Q: What is the target, and where does the binder sit on it?

A: It is a core-binding (CB) domain-containing protein from Bradymonadaceae, possibly just one domain of it. The site is a helical surface and a nearby strand, where lysines and arginines surround a patch of alanine, glutamine and leucine.

Q: Here is the target sequence: MAKENERTLAFTWYREEDYERLLDVSQEQEGLKDNYKEWLADARQAFLKYKRLGFEPTRVYLDVEEYVAWCDRRERPVNHKSREMFKEIKRQEFYRNLDKD

And here is the starting design, a 94-residue minibinder: MTEEEKEKLKEELKEALEEKFNVKAEVEVFDDEEEPDVKSIYIVLNGKLEMYAFIEKGEFELAIELDGENVLVDDPEEQEKMIKEKLEELLAEQ

Here is the predicted structure of the unmutated complex.
Amino acid sequence: MAKENERTLAFTWYREEDYERLLDVSQEQEGLKDNYKEWLADARQAFLKYKRLGFEPTRVYLDVEEYVAWCDRRERPVNHKSREMFKEIKRQEFYRNLDKD
Amino acid sequence: MTEEEKEKLKEELKEALEEKFNVKAEVEVFDDEEEPDVKSIYIVLNGKLEMYAFIEKGEFELAIELDGENVLVDDPEEQEKMIKEKLEELLAEQ
């Protein structure tokens, strides 16, 4: 049904190895948890919260090496602001792909 | 999980929580297609204490909201202590 896409929410997500790499490469620790376990707990709770509300949260996995390469191409620091920009780009890419079959 | 499996887990958790803490419990179980080995559980005790639980590879992780922040508790003894403390706090607010 076309209605399914209206409830789909992109949740940017890390696999453990990517999050560990993220912690290693980041120039600023703002917005980062101390470890993957803590990050995962927060992410799972938020994901479940929206599921309870009737949305269809869907994971958009971030490739941290892709993120670092993106920062390099843009001559941007690997910091909190760059991370949030990259996450939004990946979320918007996900939503655009949903409108395609 | 089949609906029958979810209902069984829901009933088992409800009974365990009600017996252990002498409370009325509401339990909901959710599937996650992308994390099929994880069981996601929403719990409300006495209509006031909300908790989120996750079972992965037989291990139970409990997230309790404290002052707007989530606290992850995976040690069973710490889980029990925090639940009892939070229930006592909520009773004192009446």

How do the two meet?

A: All structures and binding effects discussed here are inferred by computation, not observed. The binder lays its strands across the helical surface, with F30, Y42, Y52 and F54 against the stretch from target R44 to R52. An acidic binder loop carrying D32, E34 and E35 reaches target R59, while binder L72 and D74 meet target K37.

Q: Does A63L make this design a weaker binder of the target?

A: No, a far stronger one, by prediction. Binder A63, on the fourth strand, has no steady contact, whereas leucine rests against target A41 and Q45. It probably fills space over the small target alanine. Binder E34 also gains a hydrogen bond to target Y61, though binder N70 loses target Q45 and binder F54 loses target L48. This variant becomes the parent sequence, the base for further mutations.

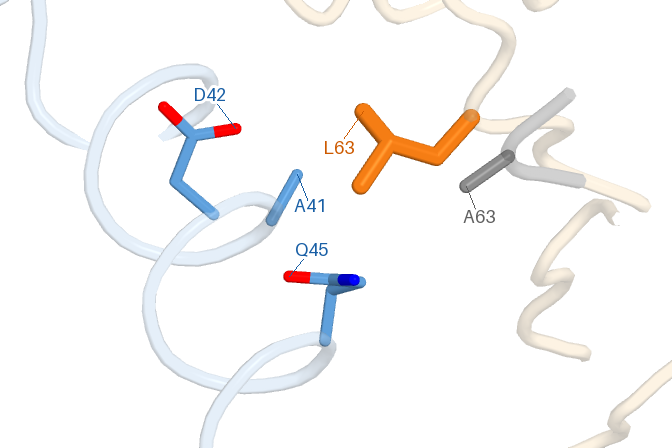
Binder mutation A63L, with the old side chain gray, the new one orange, and target A41, D42 and Q45 blue. Here and below, any dashes link polar atoms that lie close in one sampled model; a bond that most other predictions lack is treated as absent in the text.

Q: Is the binder worse after E34R+E69Q than the parent sequence is?

A: Yes, it is predicted to bind far worse. Binder E34 has a salt bridge with target R59 and a hydrogen bond to target Y61. Arginine loses both and brings a positive charge close to that R59. Binder position 69 has no steady contact either way, so repulsion at the loop is the likelier cause.

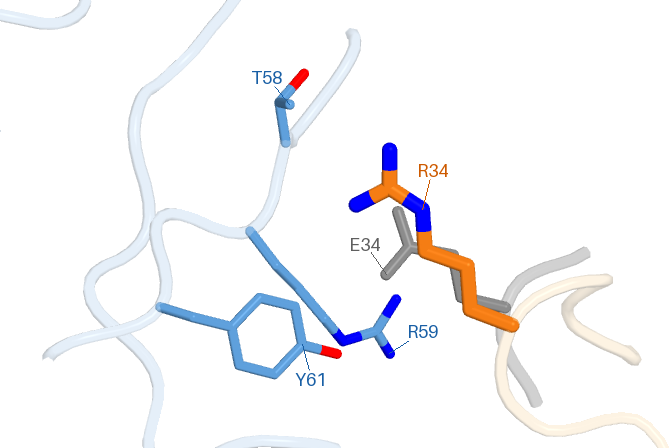
Binder E34R beside target T58, R59 and Y61.

Q: Which better describes the E28R+Y42F variant: stronger than the parent sequence, or weaker?

A: Neither; predicted binding is about equivalent, and the parent sequence stays. On the binder's second strand, F42 still leans on target R52 but lacks the hydroxyl that hydrogen-bonds to it, which suggests that bond is dispensable. Binder position 28 only grazes the same arginine with either charge.

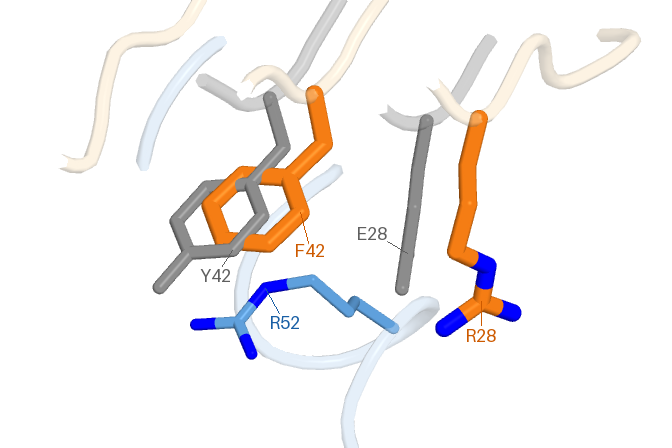
Binder Y42F and E28R around target R52.

Q: Would V38A+D74E be a step backward?

A: No, more like standing still in the predictions, so neither is kept. Alanine at binder loop position 38 gives up most of the contact with target R44. Binder E74 preserves the salt bridge to target K37 and adds packing against it. The effects may be small, or may cancel.

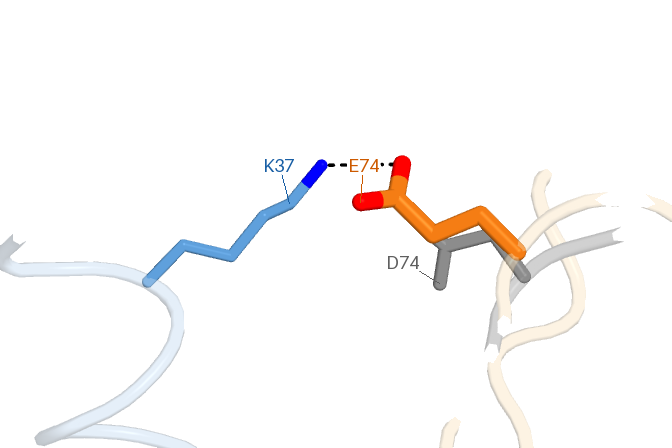
Binder D74E next to target K37.

Q: Describe the binding consequence of Y42D+L72E.

A: Decline, and a large predicted one. In the parent sequence, binder Y42 lies against and hydrogen-bonds to target R52, and binder L72 covers target K37 and A41. The variant cannot be placed reliably, so its contacts are unknown. Replacing two packing residues with acids plausibly removes too much nonpolar surface.

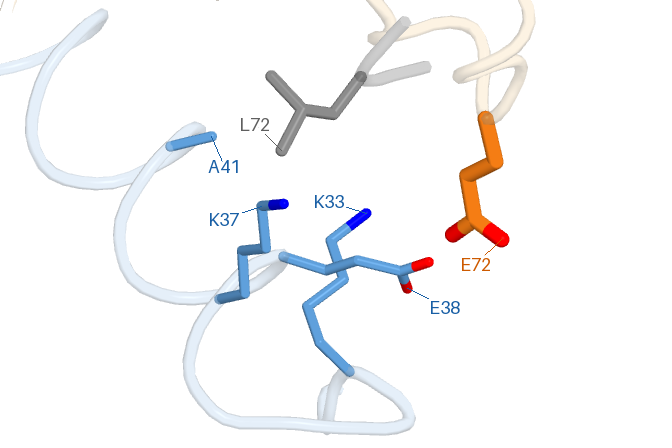
Binder L72E, laid onto the parent sequence's pose, with target K33, K37, E38 and A41.

Q: Does Y42E+Y52S make it a weaker binder?

A: Yes, weaker as modelled. Binder Y52, on the third strand, lies over target Q45 and L48 and hydrogen-bonds to target R52; serine offers only a hydrogen bond to that Q45. Binder E42 hardly reaches target L48 or R52, despite a charge that complements arginine. Losing the two broad rings probably outweighs the new polar contacts.

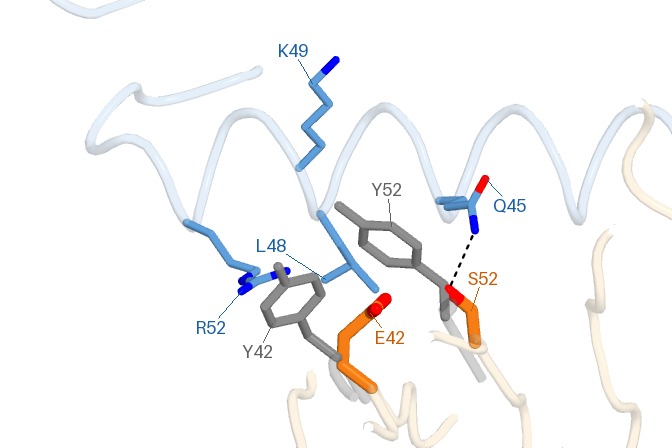
Binder Y52S and Y42E facing target Q45, L48, K49 and R52.

Q: Is binding worse after E28R+I41V than in the parent sequence?

A: Yes, it is computed to be worse. Before and after, binder position 28 merely brushes target R52, as binder position 41 does target L48, so these contacts do not explain the result. Elsewhere, binder Y42 loses its hydrogen bond to target R52 and binder E61 its salt bridge to target K37.

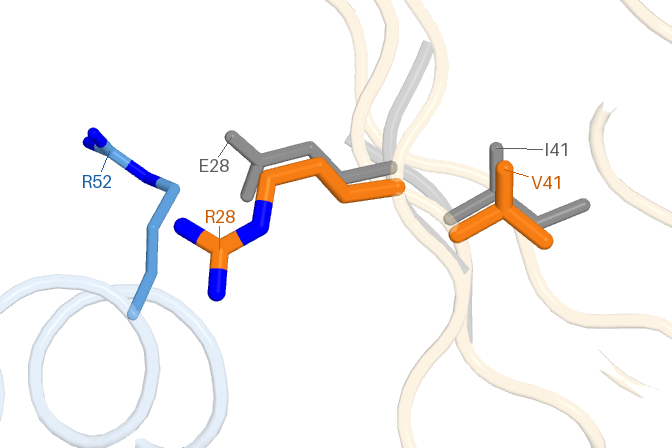
Binder E28R and I41V, shown with target R52.

Q: Is the E61M+N70M variant better described as stronger or weaker than the parent sequence?

A: Stronger, by prediction. On the fourth strand, binder position 61 trades its salt bridge with target K37 for packing against that lysine. On the fifth, position 70 trades a hydrogen bond to target D42 for packing against target Q45. Lysine and glutamine have nonpolar stems, which methionine may cover well. Neither mutation is tested alone, and both join the parent sequence.

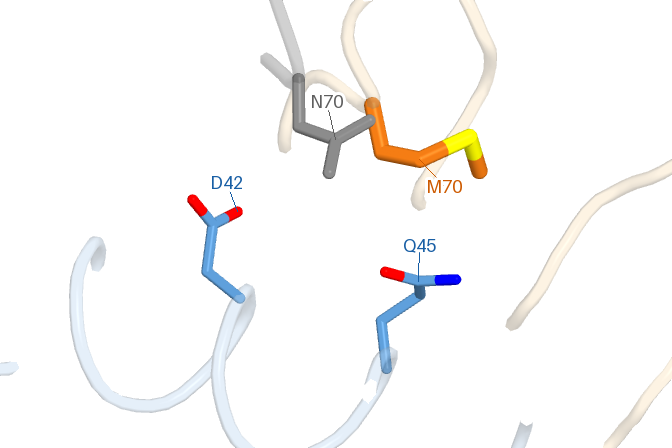
Binder N70M near target D42 and Q45.

Q: Would E34P+L63E set the binder back?

A: Yes, predicted binding worsens sharply. Binder P34 still touches target R59 but has neither the salt bridge to it nor the hydrogen bond to target Y61. Binder E63 meets target A41 and Q45 as leucine does, but puts a charge against uncharged neighbours. Either mutation could be costly.

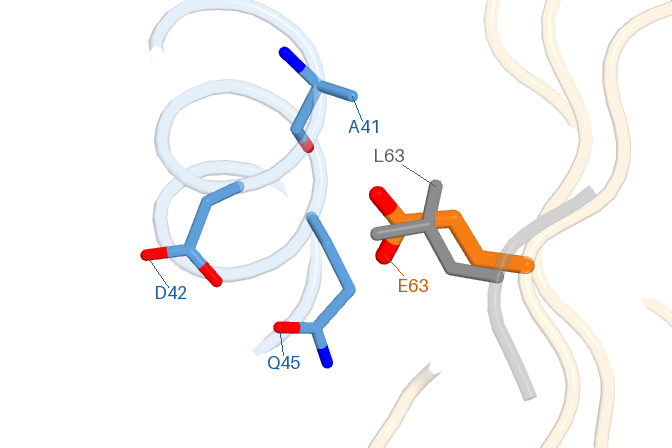
Binder L63E against target A41, D42 and Q45.

Q: What does Y52E+L72F mean for binding?

A: Decline, predicted to be steep. Binder E52 keeps contact with target Q45 and L48 but loses target K49 and the hydrogen bond to target R52. Hydrogen bonds from binder D31, E34 and Y42 also disappear. Binder F72 covers target K37 and A41 like leucine, so suspicion leans toward the lost tyrosine, without clearing phenylalanine.

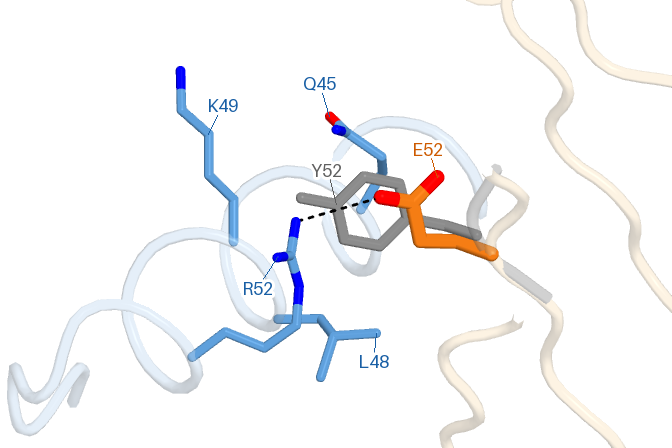
Binder Y52E with target Q45, L48, K49 and R52.

Q: Does E35T+Y42Q weaken the binder?

A: Yes, it is expected to be far weaker. The mutations remove binder E35, which forms salt bridges with both target R44 and R59, and the ring of binder Y42 beside target R52. No dependable bound arrangement emerges, so the new residues' contacts are unknown and the blame cannot be divided.

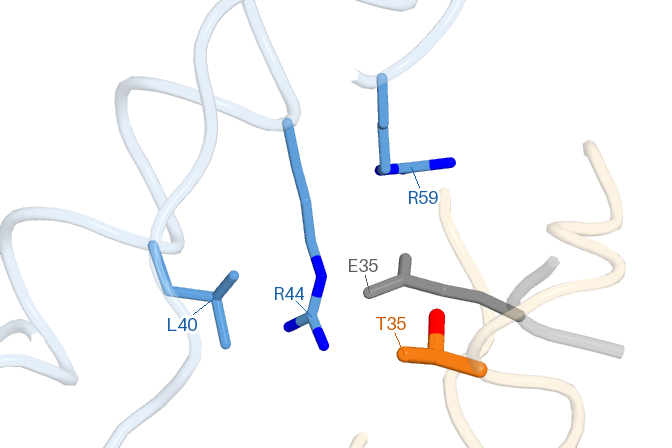
Binder E35T among target L40, R44 and R59.

Q: Is the binder worse than the parent sequence after L72V alone?

A: Yes, far worse in the prediction. From the binder's fifth strand, leucine spans target K37 and A41, while valine reaches only the alanine. Binder E34 also loses its hydrogen bond to target Y61. Both side chains are hydrophobic, so reach and shape seem to matter here.

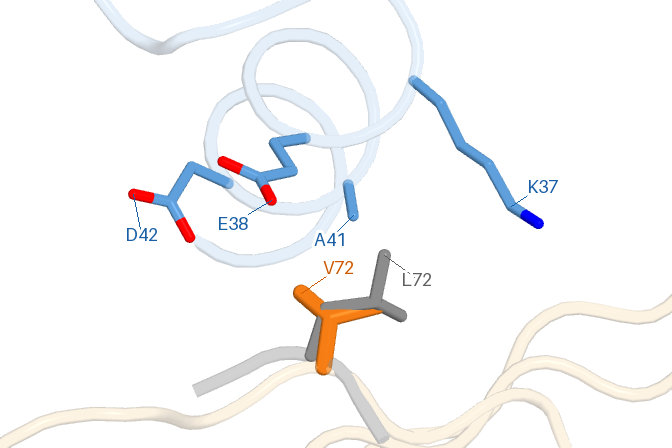
Binder L72V opposite target K37, E38, A41 and D42.

Q: Which fits the E34K+E35R variant: a stronger binder or a weaker one?

A: A much weaker one, as computed. In the parent sequence both glutamates pair with target R59, and binder E35 also with target R44. The variant has no trustworthy placement, but positive charges facing those arginines would presumably be repelled.

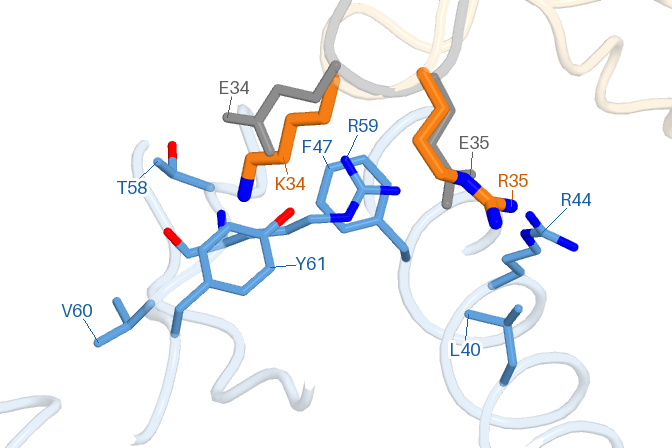
Binder E34K and E35R, laid onto the parent sequence's pose, near target residues including R44, R59 and Y61.

Q: Would K39V+D74V be a step backward?

A: No, predicted binding roughly holds its ground, and the parent sequence stays. Binder position 39 has no steady contact in either form. Binder V74 loses aspartate's salt bridge and most of its packing with target K37, suggesting that this loop contact contributes little.

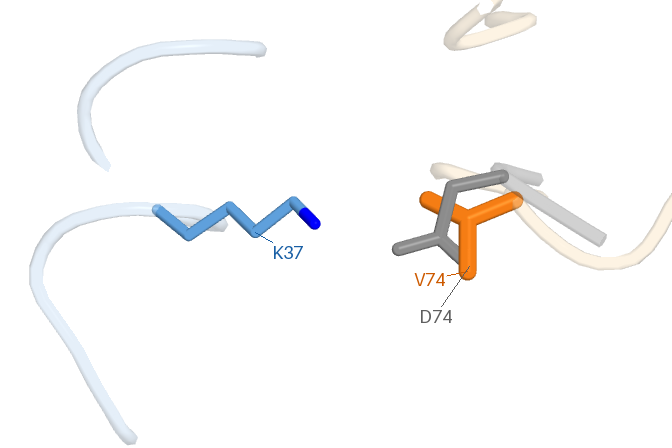
Binder D74V beside target K37.

Q: What verdict sums up the effect of E19K+F30W on binding?

A: Improvement, according to the prediction. On the first strand, binder F30 covers target L48 and R52, and the larger tryptophan extends to target K51 too. Target R52 gains a salt bridge with binder E28 while losing its hydrogen bonds with binder Y42 and Y52. Position 19, in the binder's first helix, has no steady contact, so tryptophan is the likelier contributor, though it is not isolated. Both mutations enter the parent sequence.

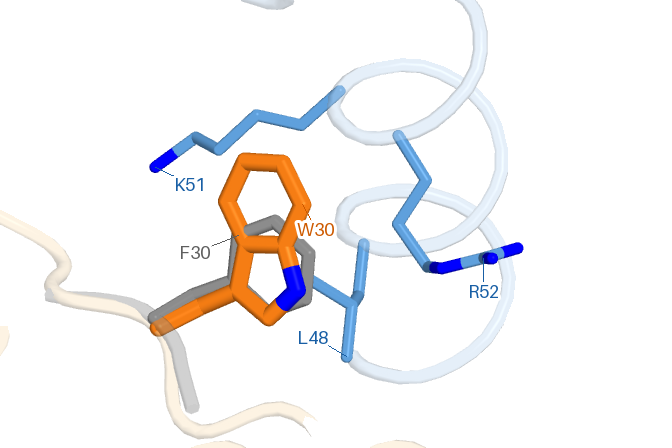
Binder F30W with target L48, K51 and R52.

Q: Does E34D+E59R make it a weaker binder?

A: Yes, modelled binding is weaker. The shorter binder D34 forms a salt bridge with target R59 in place of the hydrogen bond to target Y61. The binder's own position 59, on the fourth strand, loses its salt bridge to target K37, and binder M61, M70 and D74 lose packing. Either mutation may be responsible.

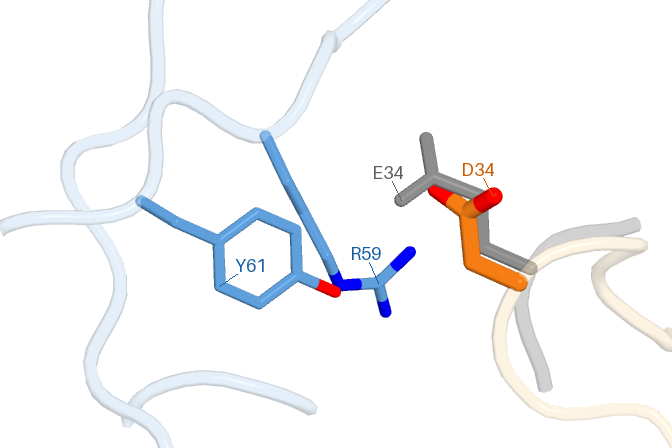
Binder E34D near target R59 and Y61.

Q: Is the binder worse after M61W+L72H than the parent sequence is?

A: No, it is predicted to bind better. Binder M61 touches only target K37, while tryptophan spreads across target K37, L40 and A41. Binder H72 retains leucine's contacts with target K37, E38 and A41 and adds a hydrogen bond to that E38. Wider coverage and the polar link may both help, and the pair is carried into the parent sequence.

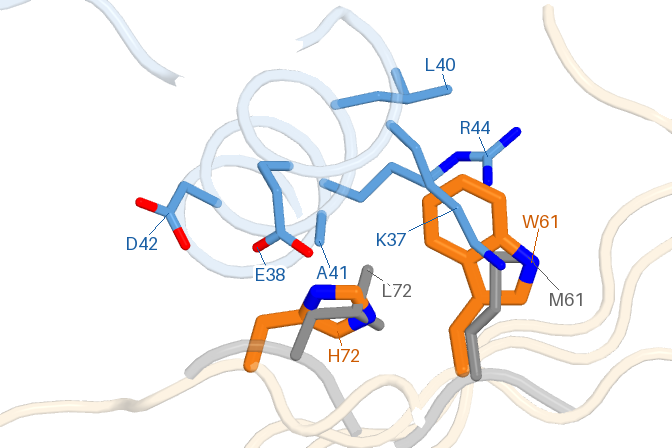
Binder M61W and L72H with target K37, E38, L40, A41, D42 and R44.

Q: Is the Y42M+D74E variant a stronger binder than the parent sequence, or a weaker one?

A: A far weaker one, by prediction. Binder M42 still rests on target R52. Binder E74 keeps the salt bridge to target K37 but nears the like charge of target E38, and binder E34 loses its hydrogen bond to target Y61. D74E appears tolerated alongside V38A in an earlier parent sequence, so the cause may be the missing ring, the new repulsion, or both.

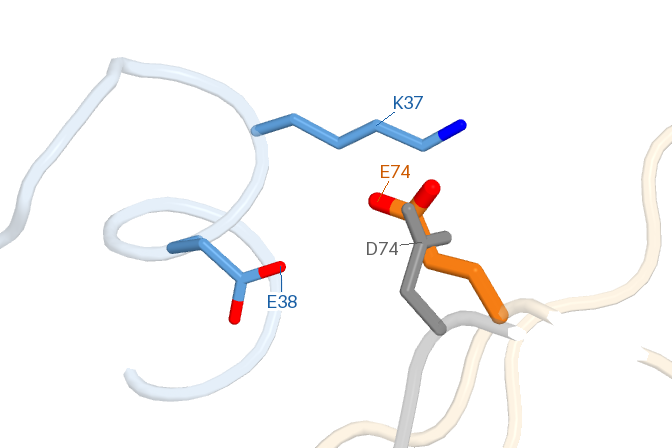
Binder D74E with target K37 and E38.

Q: Would W30E+W61E be a step backward?

A: Yes, computed binding worsens greatly. Binder E30 forms a salt bridge with target R52 and binder E61 one with target K37, but of the tryptophans' packing only the contact with target L48 survives. Binder E28 also loses its salt bridge to target R52. Charge pairing appears to be a poor substitute for broad coverage at these positions.

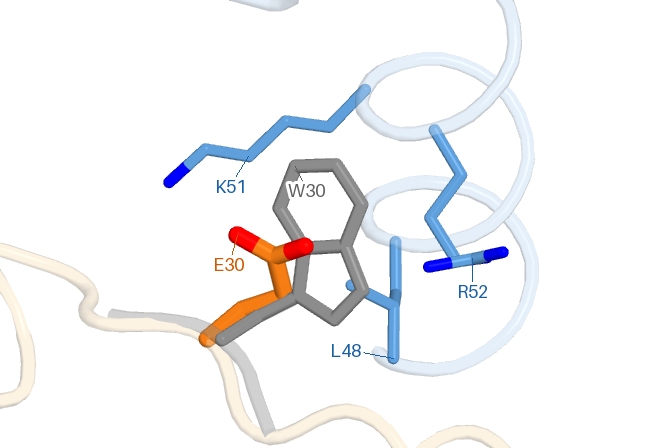
Binder W30E facing target L48, K51 and R52.

Q: Which design comes out best overall?

A: The one carrying E19K+F30W+E61W+A63L+N70M+L72H. It is predicted to bind far better than the start, with a confidently modelled interface.

Its sequence is: MTEEEKEKLKEELKEALEKKFNVKAEVEVWDDEEEPDVKSIYIVLNGKLEMYAFIEKGEFWLLIELDGEMVHVDDPEEQEKMIKEKLEELLAEQ

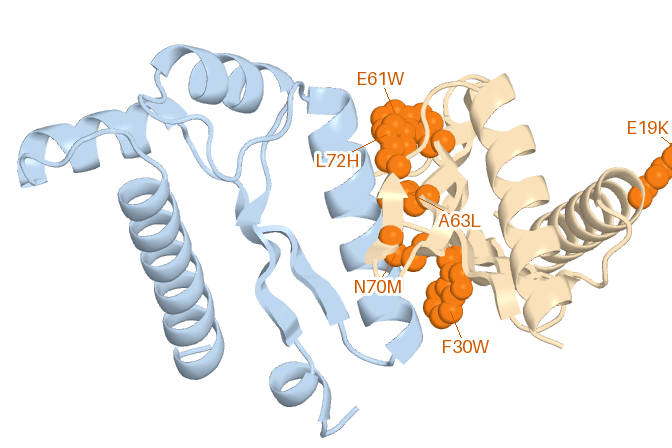
The whole final complex, with the target pale blue, the binder pale orange, and side chains that differ from the start as orange spheres.

Q: What does this target want from a binder?

A: The predictions favor large packing side chains along the binder's strands, even opposite charged target residues. The clearest single gain is binder L63 over target A41 and Q45. Paired mutations support binder W30 over target L48, K51 and R52, binder W61 over target K37, L40 and A41, and binder M70 against target Q45. Binder position 72 does well with leucine or histidine, both of which reach target K37. Aromatic rings appear preferred at binder positions 42 and 52, while binder F54 packs against the same surface but is never varied.

Negative charge is favored in the loop, with binder E34 facing target R59 and Y61, and binder E35 bridging target R44 and R59. The salt bridge from binder D74 seems optional.

The predictions disfavor positive charges at binder positions 34 and 35, valine at 72, and acids in place of the packing residues at 30, 42, 52, 61, 63 and 72. Except for the valine, these warnings come from paired mutations, so each position's share remains uncertain.